Antibody substitutions against a CbbQ/NirQ/NorQ C-terminal domain-containing protein

The starting design is an antibody Fv modelled against a CbbQ/NirQ/NorQ C-terminal domain-containing protein, with its heavy chain on a basic, largely helical surface and its light chain across the adjoining loops. Every structure and outcome here is computed, and none has been measured.

Target sequence: MLNEAFLERFPVTFEQEYPSTSIEQKILSKLCSDADFCKRLADWADIIRKTFYDGGIEEIISTRRLVHIVRAYNIFGDKAKAIQVCVNRFDDETKQAFLELYDKVDADFVMPVDETPTV

Starting design: VH: QVQLQESGAEVMKPGASVKISCKATGYTFTDYYMEWVKQRPGHGLEWIGEINPENGLTYYNEKFKGKATFTADTSSNTAYMQLSSLTSEDSAVYYCARELESEPYWGQGTTLTVSS VL: DIELTQSPATLSVTPGDSVSLSCRASQSVGMSLHWYQQKSHESPRLLIKYGKKLASGIPSRFSGSGSGTDFTLSINSVETEDFGMYFCQQDDYLTVTFGGGTKLEIK

A model of the two together, with the target as the first chain:
């Protein structure tokens, strides 16, 4: 049986599975002057990807979709609306999970009011 | 229930323009990006770009900037791709697809033949 | 642009054989790699999303593995309906790209 101590000697393998958040932040910053929001989005996507890798959620958010969020933000001027428009394509459970994860990386984030059933 | 119905095959002359339609049914049209993909024998699949029907924002593969133009009509739930200045290199099957990242639904394909 | 290189270009097999198809990305795409099947005169059909997750309605003889730059599609005990083209696709970065494809054909 291959033991975990052997695998821990090759940490570069784990880095190859997760794109650098600094690279993503640079991509977003070319399109959006709000550096804090770009950092929050990159951190958010990283947490989602780690949670997906661990089996906690069934979807991820790509760099391409983060670009869509910053473009929407440039139009709406509202972080919550820009994020919600991008996540609308997911089922209600995934959408709520993604919004809750964003709330954890951005202390100033105000959870949007959603029309989800309360039953 | 989700269905994407593309317009019929086209035969065009070099230098002309063509507009391919993709009518969406079975879902909320404005909730999903519409993607466009080109397929030629021997060249595989090429992503042309995408449009967000809710706000009209478009993203083009640099290779297709100036060649393809996307529009969407929310009153008819139809996405359009216009190809301009046609050449023989534009002869291909063109697909619309809903959201290539998730569980995409594909149109049936539109065959374009540009004959000199 | 992220280049996806598929190998081999062609696999000739007998029904019942097990096969593996490779897709290599020029830079890491994380888990944002998907596998499609396309039969003659048909639209592409999603098989595997996010490197490893079966799409809806896909038989369990299909499986995916890998992450980052190296991905594998496996078909355990190929059936006659499985012959056709197989493509990988990435959508992590600013553009979407596809691999050149692997043709699975009857021996």

Numbering runs sequentially along each chain, without an antibody scheme. Heavy Glu35 and Glu50 form salt bridges with target Arg64, while heavy Glu99 and Glu101 pair with target Arg65 and Arg89. On the light chain, Lys49 and Lys53 meet target Glu59 and Glu58, and Tyr50 rests against target Phe52 and Ile60.

The first design changes heavy glutamate 99 to tryptophan and light tyrosine 93 to glutamate. Glu99, in CDR-H3, bridges target Arg65 and Arg89, while Tyr93, in CDR-L3, only grazes target Pro19, Ile27 and Arg64. The pair ranks far lower than the start. No reliable pose emerges, so there are no new contacts to read. Replacing an acid between two arginines with a bulky neutral ring is a plausible cause, though the light substitution may contribute.

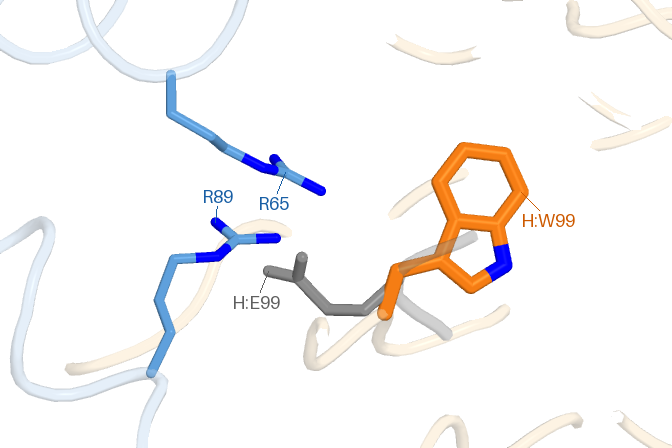
Heavy glutamate 99 to tryptophan near target Arg65 and Arg89, with the old side chain gray, the new one orange and target residues blue. Only one of the repeated predictions is pictured each time, with dashes for its possible hydrogen bonds; the text counts only contacts that most of the models share.

Next come heavy tyrosine 33 to tryptophan in CDR-H1 and heavy leucine 57 to isoleucine in CDR-H2. Tyr33 lies against target His68, and Leu57 against target Arg71 and Ile75. The ranking is essentially unchanged, and the start remains the running best. Trp33 adds a hydrogen bond to His68, while Ile57 keeps Ile75 but loses Arg71, so a small gain and loss may cancel.

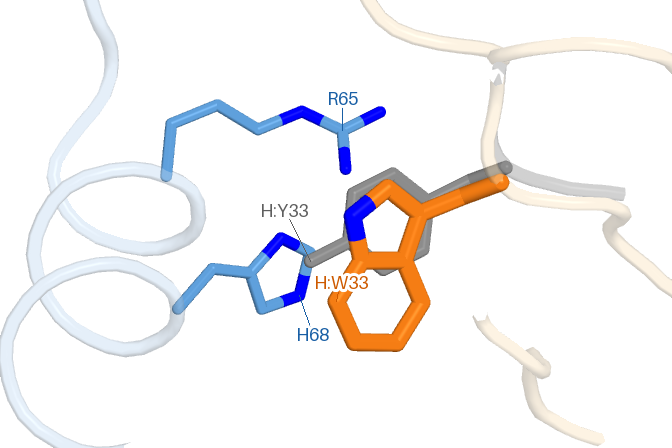
Heavy tyrosine 33 to tryptophan, with target Arg65 and His68.

Light serine 28 to asparagine alters a CDR-L1 residue that hydrogen bonds to the backbone of target Gln16. This design ranks level with the start and is not kept. Asn28 loses the bond and merely brushes target Glu17, Tyr18 and Pro19, suggesting that little depends on this peripheral contact.

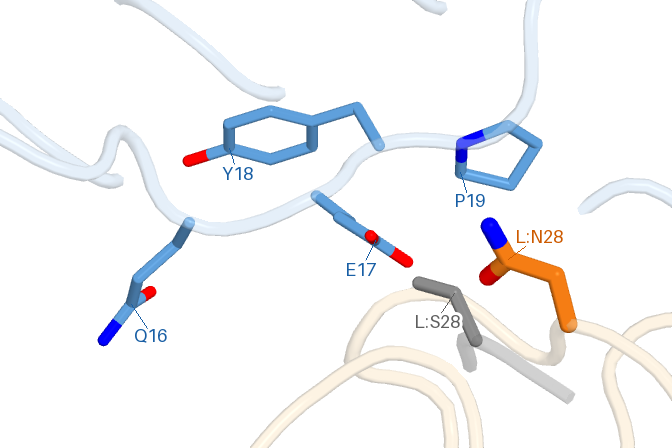
Light serine 28 to asparagine, beside target Gln16, Glu17, Tyr18 and Pro19.

Heavy tyrosine 59 to tryptophan enlarges a CDR-H2 ring that rests on target Arg71. Predicted binding stays about the same, so the start stands. Trp59 lies on target Val67 instead, while light Leu94 loses its own contact there. The larger ring appears to redistribute packing without adding much.

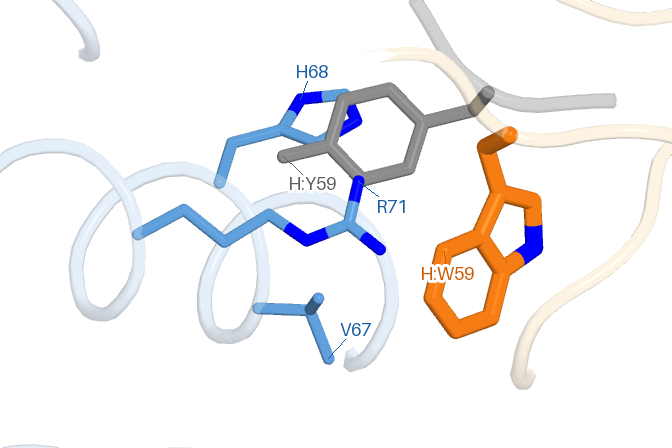
Heavy tyrosine 59 to tryptophan, with target Val67, His68 and Arg71.

The following design combines heavy tyrosine 33 to glutamate with heavy glutamate 99 to aspartate. The old residues contact target His68 and the target Arg65 and Arg89 pair, respectively. It is a better predicted binder and becomes the running best. Glu33 forms salt bridges with both arginines, the shorter Asp99 keeps the one to Arg89, and heavy Tyr32 gains a hydrogen bond to the Arg89 backbone. An extra carboxylate probably suits this concentration of positive charge, although this comparison cannot divide the credit.

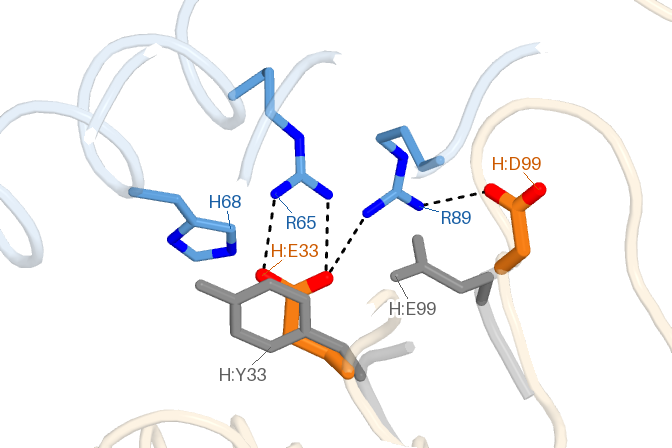
Heavy tyrosine 33 to glutamate and glutamate 99 to aspartate, with target Arg65, His68 and Arg89.

On that background, heavy leucine 57 to valine is paired with light lysine 49 to arginine. Leu57 covers target Arg71 and Ile75, and the framework residue Lys49 pairs with target Glu59. Together they are predicted to impair binding and are dropped. Arg49 preserves the salt bridge, but Val57 scarcely reaches Ile75. Lost hydrophobic packing is the likelier explanation, though neither substitution is tested alone.

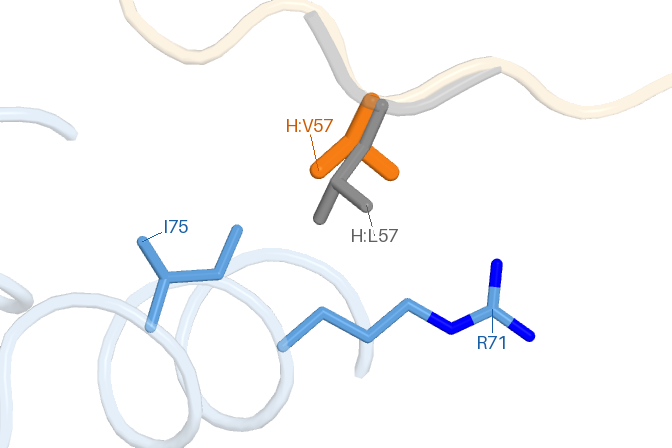
Heavy leucine 57 to valine, with target Arg71 and Ile75.

Heavy glutamate 33 to tyrosine restores the original ring in place of the acid bridging target Arg65 and Arg89, leaving heavy Asp99 in place. The reversal ranks lower. Tyr33 returns to target His68, and although Asp99 picks up Arg65, that evidently does not compensate. This isolates Glu33 as a contributor, most likely through its charge, and it stays in the running best.

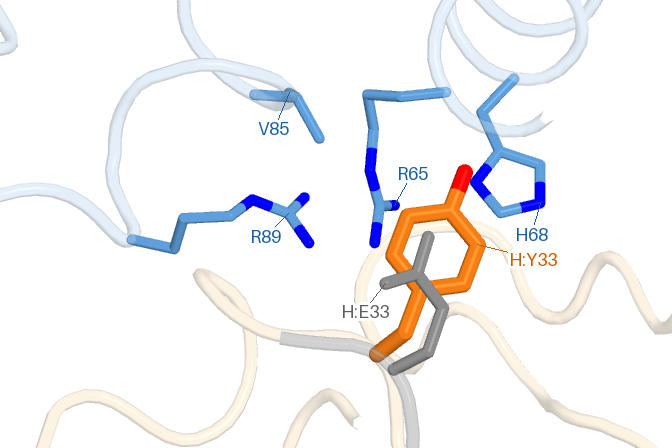
Heavy glutamate 33 to tyrosine, with target Arg65, His68, Val85 and Arg89.

Another design makes two CDR-H2 substitutions, heavy glutamate 50 to tryptophan and heavy tyrosine 59 to tryptophan. Glu50 has a salt bridge to target Arg64 and a hydrogen bond to target His68, while Tyr59 now only skims target Arg71. The combination is computed to be unfavorable and is set aside. Trp50 lies against Arg64 and His68 without either polar bond, and Trp59 finds no lasting contact. Since Trp59 was neutral on the earlier background, suspicion falls on the loss of Glu50.

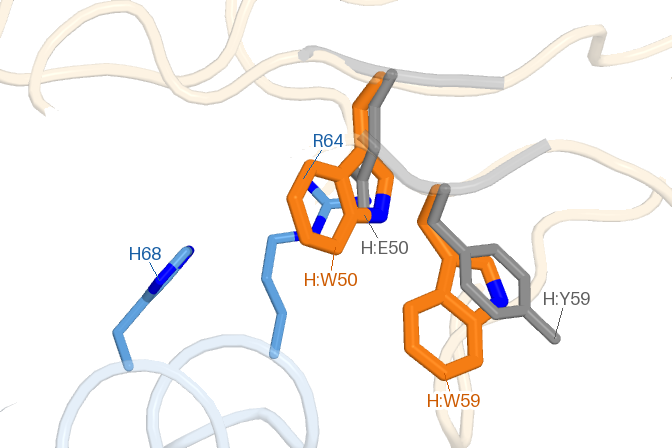
Heavy glutamate 50 and tyrosine 59, each to tryptophan, near target Arg64 and His68, with the old binder overlaid on the new pose.

Heavy serine 102 to aspartate is then tried with light tyrosine 93 to leucine. Ser102, in CDR-H3, has only faint contact with target Glu59 and Phe90, as Tyr93 does with target Arg64. The result is a much poorer predicted binder, and neither is retained. Leu93 remains marginal, near target Ile27, Thr63 and Arg64, but Asp102 puts a negative charge close to Glu59. Repulsion is a reasonable inference, because here CDR-H3 borders an acidic loop of the target.

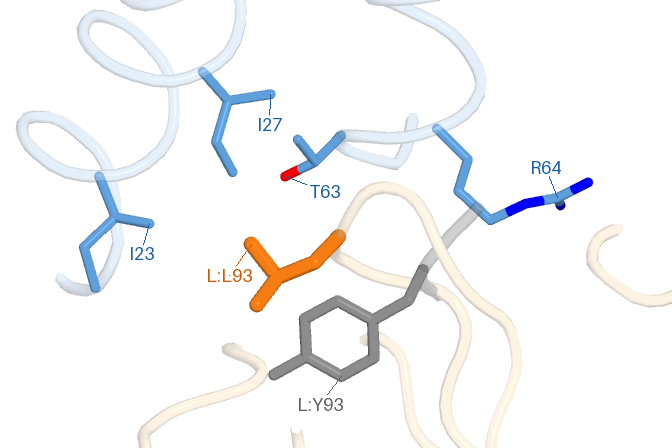
Light tyrosine 93 to leucine, with target Ile23, Ile27, Thr63 and Arg64.

Light tyrosine 93 to threonine, made alone, revisits the residue that grazes target Arg64. It ranks alongside the running best, which is unchanged. Thr93 makes equally little contact. The ring thus seems dispensable, which points toward the heavy substitutions in the two earlier designs that altered this position, without proving glutamate or leucine harmless here.

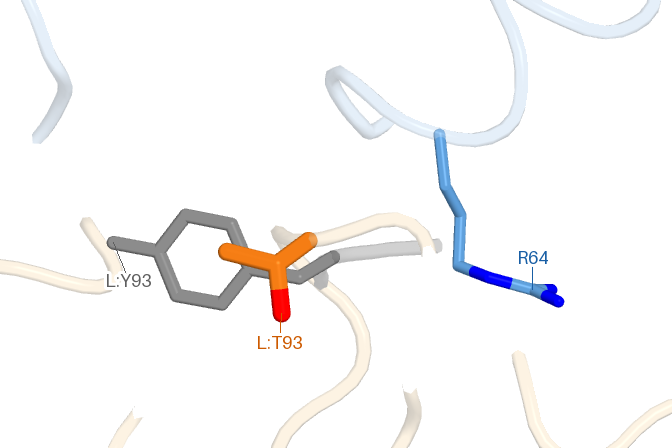
Light tyrosine 93 to threonine, next to target Arg64.

The next pair is heavy tyrosine 32 to phenylalanine and heavy asparagine 55 to isoleucine. Tyr32, in CDR-H1, leans on target Arg89 and hydrogen bonds to its backbone, while Asn55, in CDR-H2, touches target Ile75. This design ranks higher, and both substitutions carry forward. Phe32 keeps the packing without the hydrogen bond, and Ile55 settles against target Ala72 and Phe76. A nonpolar side chain on that hydrophobic patch plausibly explains the gain, but Phe32 may share in it.

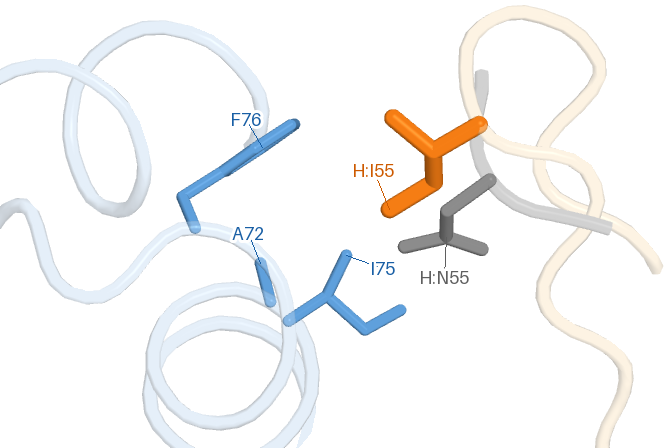
Heavy asparagine 55 to isoleucine, with target Ala72, Ile75 and Phe76.

Heavy aspartate 31 to leucine comes with light aspartate 92 to phenylalanine. Asp31, in CDR-H1, rests on target Asn88. Asp92, in CDR-L3, touches target Tyr18 and hydrogen bonds to the backbone of target Thr63 and Arg64. Predicted binding weakens, and the pair is discarded. Leu31 still meets Asn88, and Phe92 spreads over target Tyr18, Pro19 and Thr63 but loses the hydrogen bonds to Thr63. Those bonds may matter more than the added packing, though removing an acid at heavy 31 could also cost something.

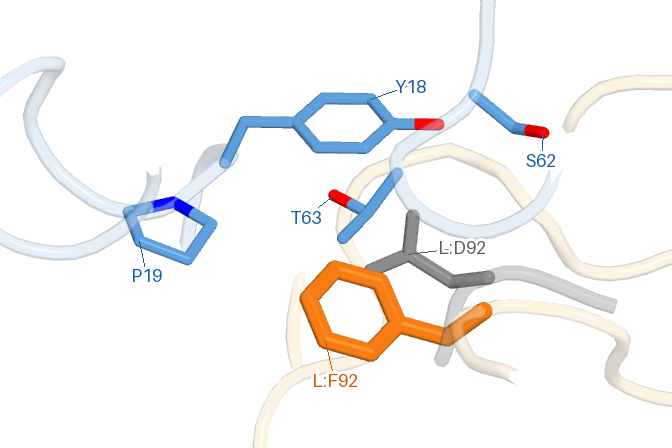
Light aspartate 92 to phenylalanine, with target Tyr18, Pro19, Ser62 and Thr63.

Heavy tyrosine 59 to leucine and heavy serine 102 to isoleucine follow. Here Tyr59 lies on target Arg71, and Ser102 just reaches target Glu59 and Arg89. The design ranks below the running best and is left behind. Leu59 largely withdraws from Arg71, Ile102 presses on target Arg89 and Phe90, and light Asp92 loses a bond to the target Thr63 backbone. The contacts do not single out a cause, though both replacements of Ser102 appear in lower-ranking pairs.

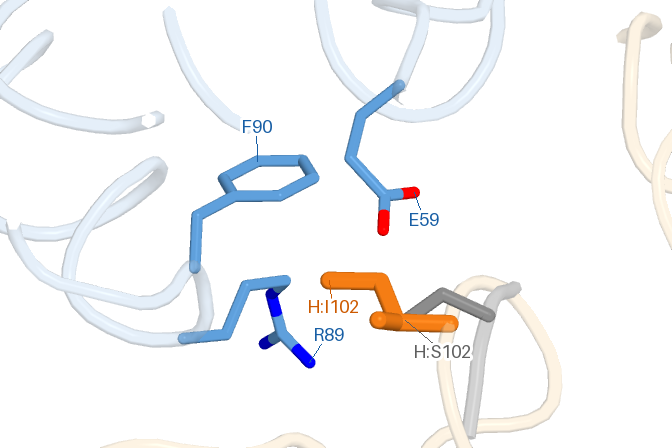
Heavy serine 102 to isoleucine, with target Glu59, Arg89 and Phe90.

Light aspartate 92 to glutamine returns to the residue that touches target Tyr18 and bonds to the backbone of target Thr63 and Arg64. This single substitution is predicted to improve binding and gives a new running best. Gln92 retains those contacts, adding packing and a hydrogen bond with the Thr63 side chain. Its longer amide, able to donate and accept hydrogen bonds, seems to fit this polar site in a way that phenylalanine cannot.

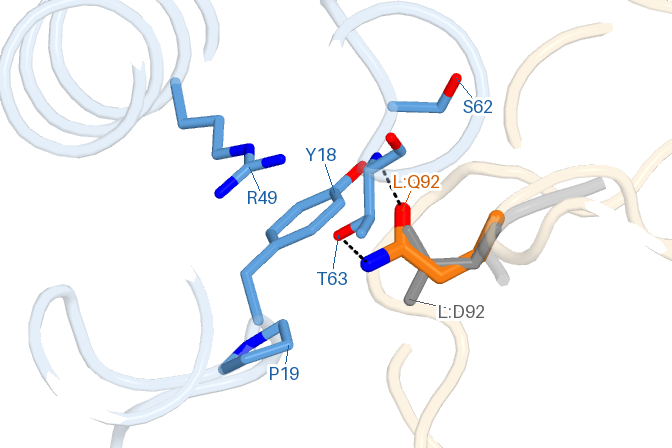
Light aspartate 92 to glutamine, with target Tyr18, Pro19, Arg49, Ser62 and Thr63.

Heavy tyrosine 59 to isoleucine is combined with light glycine 30 to proline. Tyr59 is now only loosely in touch with target Arg71, and Gly30, in CDR-L1, makes a backbone hydrogen bond with target Glu17. The outcome is a poorer predicted binder, so neither is adopted. Ile59 rests on Arg71 and Pro30 on target Tyr18, but the Glu17 bond disappears, along with bonds from light Ser28 and Met31 to the same target loop. Proline lacks an amide hydrogen and restricts the backbone, making it the more likely cause.

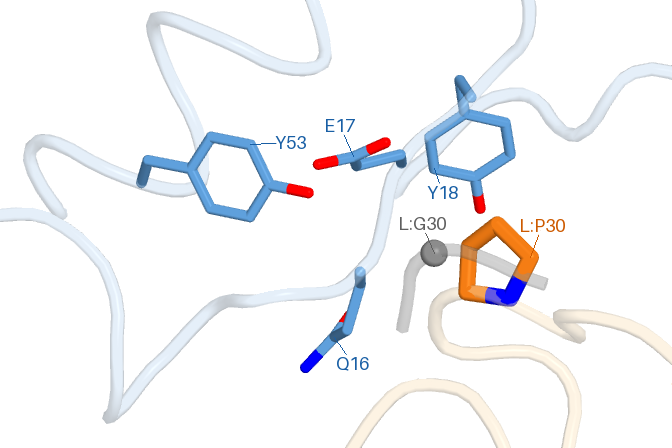
Light glycine 30 to proline, with target Gln16, Glu17, Tyr18 and Tyr53.

Heavy tyrosine 59 to arginine puts a positive charge where the ring skims target Arg71. The ranking hardly moves, and the running best is retained. Arg59 lies along Arg71 but brings like charge close to both it and target Arg64. Packing may offset repulsion, or this position may simply contribute little.

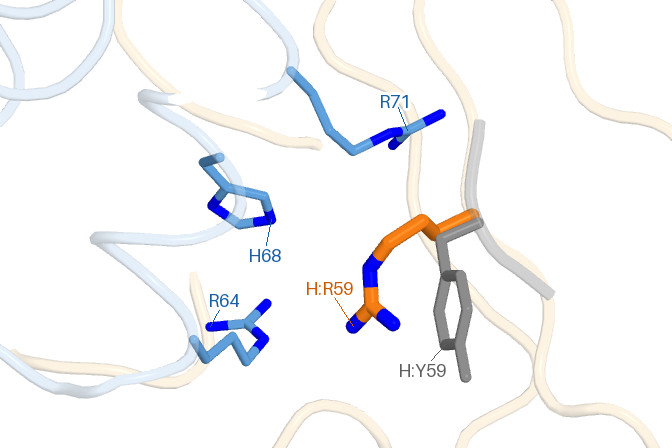
Heavy tyrosine 59 to arginine, with target Arg64, His68 and Arg71.

The best design overall is the one that introduced light Gln92, and it also carries heavy Phe32, Glu33, Ile55 and Asp99. It ranks far higher than the start, and its interface is predicted with confidence.

Final design: VH: QVQLQESGAEVMKPGASVKISCKATGYTFTDFEMEWVKQRPGHGLEWIGEINPEIGLTYYNEKFKGKATFTADTSSNTAYMQLSSLTSEDSAVYYCARDLESEPYWGQGTTLTVSS VL: DIELTQSPATLSVTPGDSVSLSCRASQSVGMSLHWYQQKSHESPRLLIKYGKKLASGIPSRFSGSGSGTDFTLSINSVETEDFGMYFCQQDQYLTVTFGGGTKLEIK

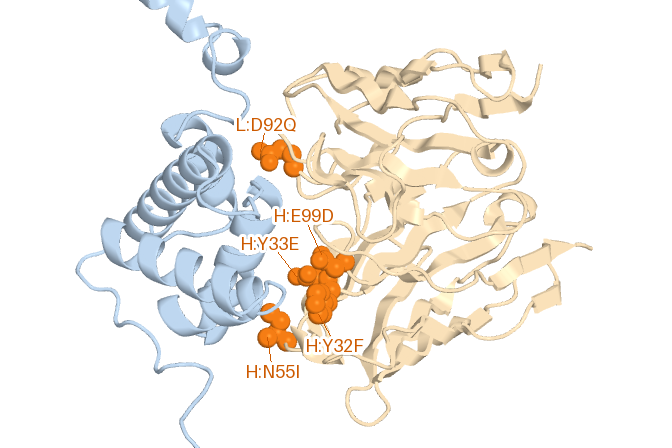
The final complex, with the target pale blue, the binder pale orange and side chains that differ from the start as orange spheres.

The predictions favor a heavy chain that meets target Arg64, Arg65 and Arg89 with acids at positions 33, 35, 50, 99 and 101, with the most direct evidence for Glu33. Beside them, the target's Ala72, Ile75 and Phe76 appear to suit nonpolar side chains such as heavy Ile55 and Leu57. On the light chain, the models favor glutamine at 92 against target Thr63, and they retain Lys49 and Lys53 opposite target Glu59 and Glu58, Tyr50 on target Phe52, and a CDR-L1 backbone bonded to target Glu17 and Tyr18.

Heavy 59 and light 28 and 93 tolerate some substitutions but offer no predicted gain. With the caution that each was seen only in a paired design, the predictions argue against tryptophan in place of the acids at heavy 50 or 99, an acid or bulky residue at heavy 102, a shorter side chain at heavy 57, phenylalanine at light 92 and proline at light 30.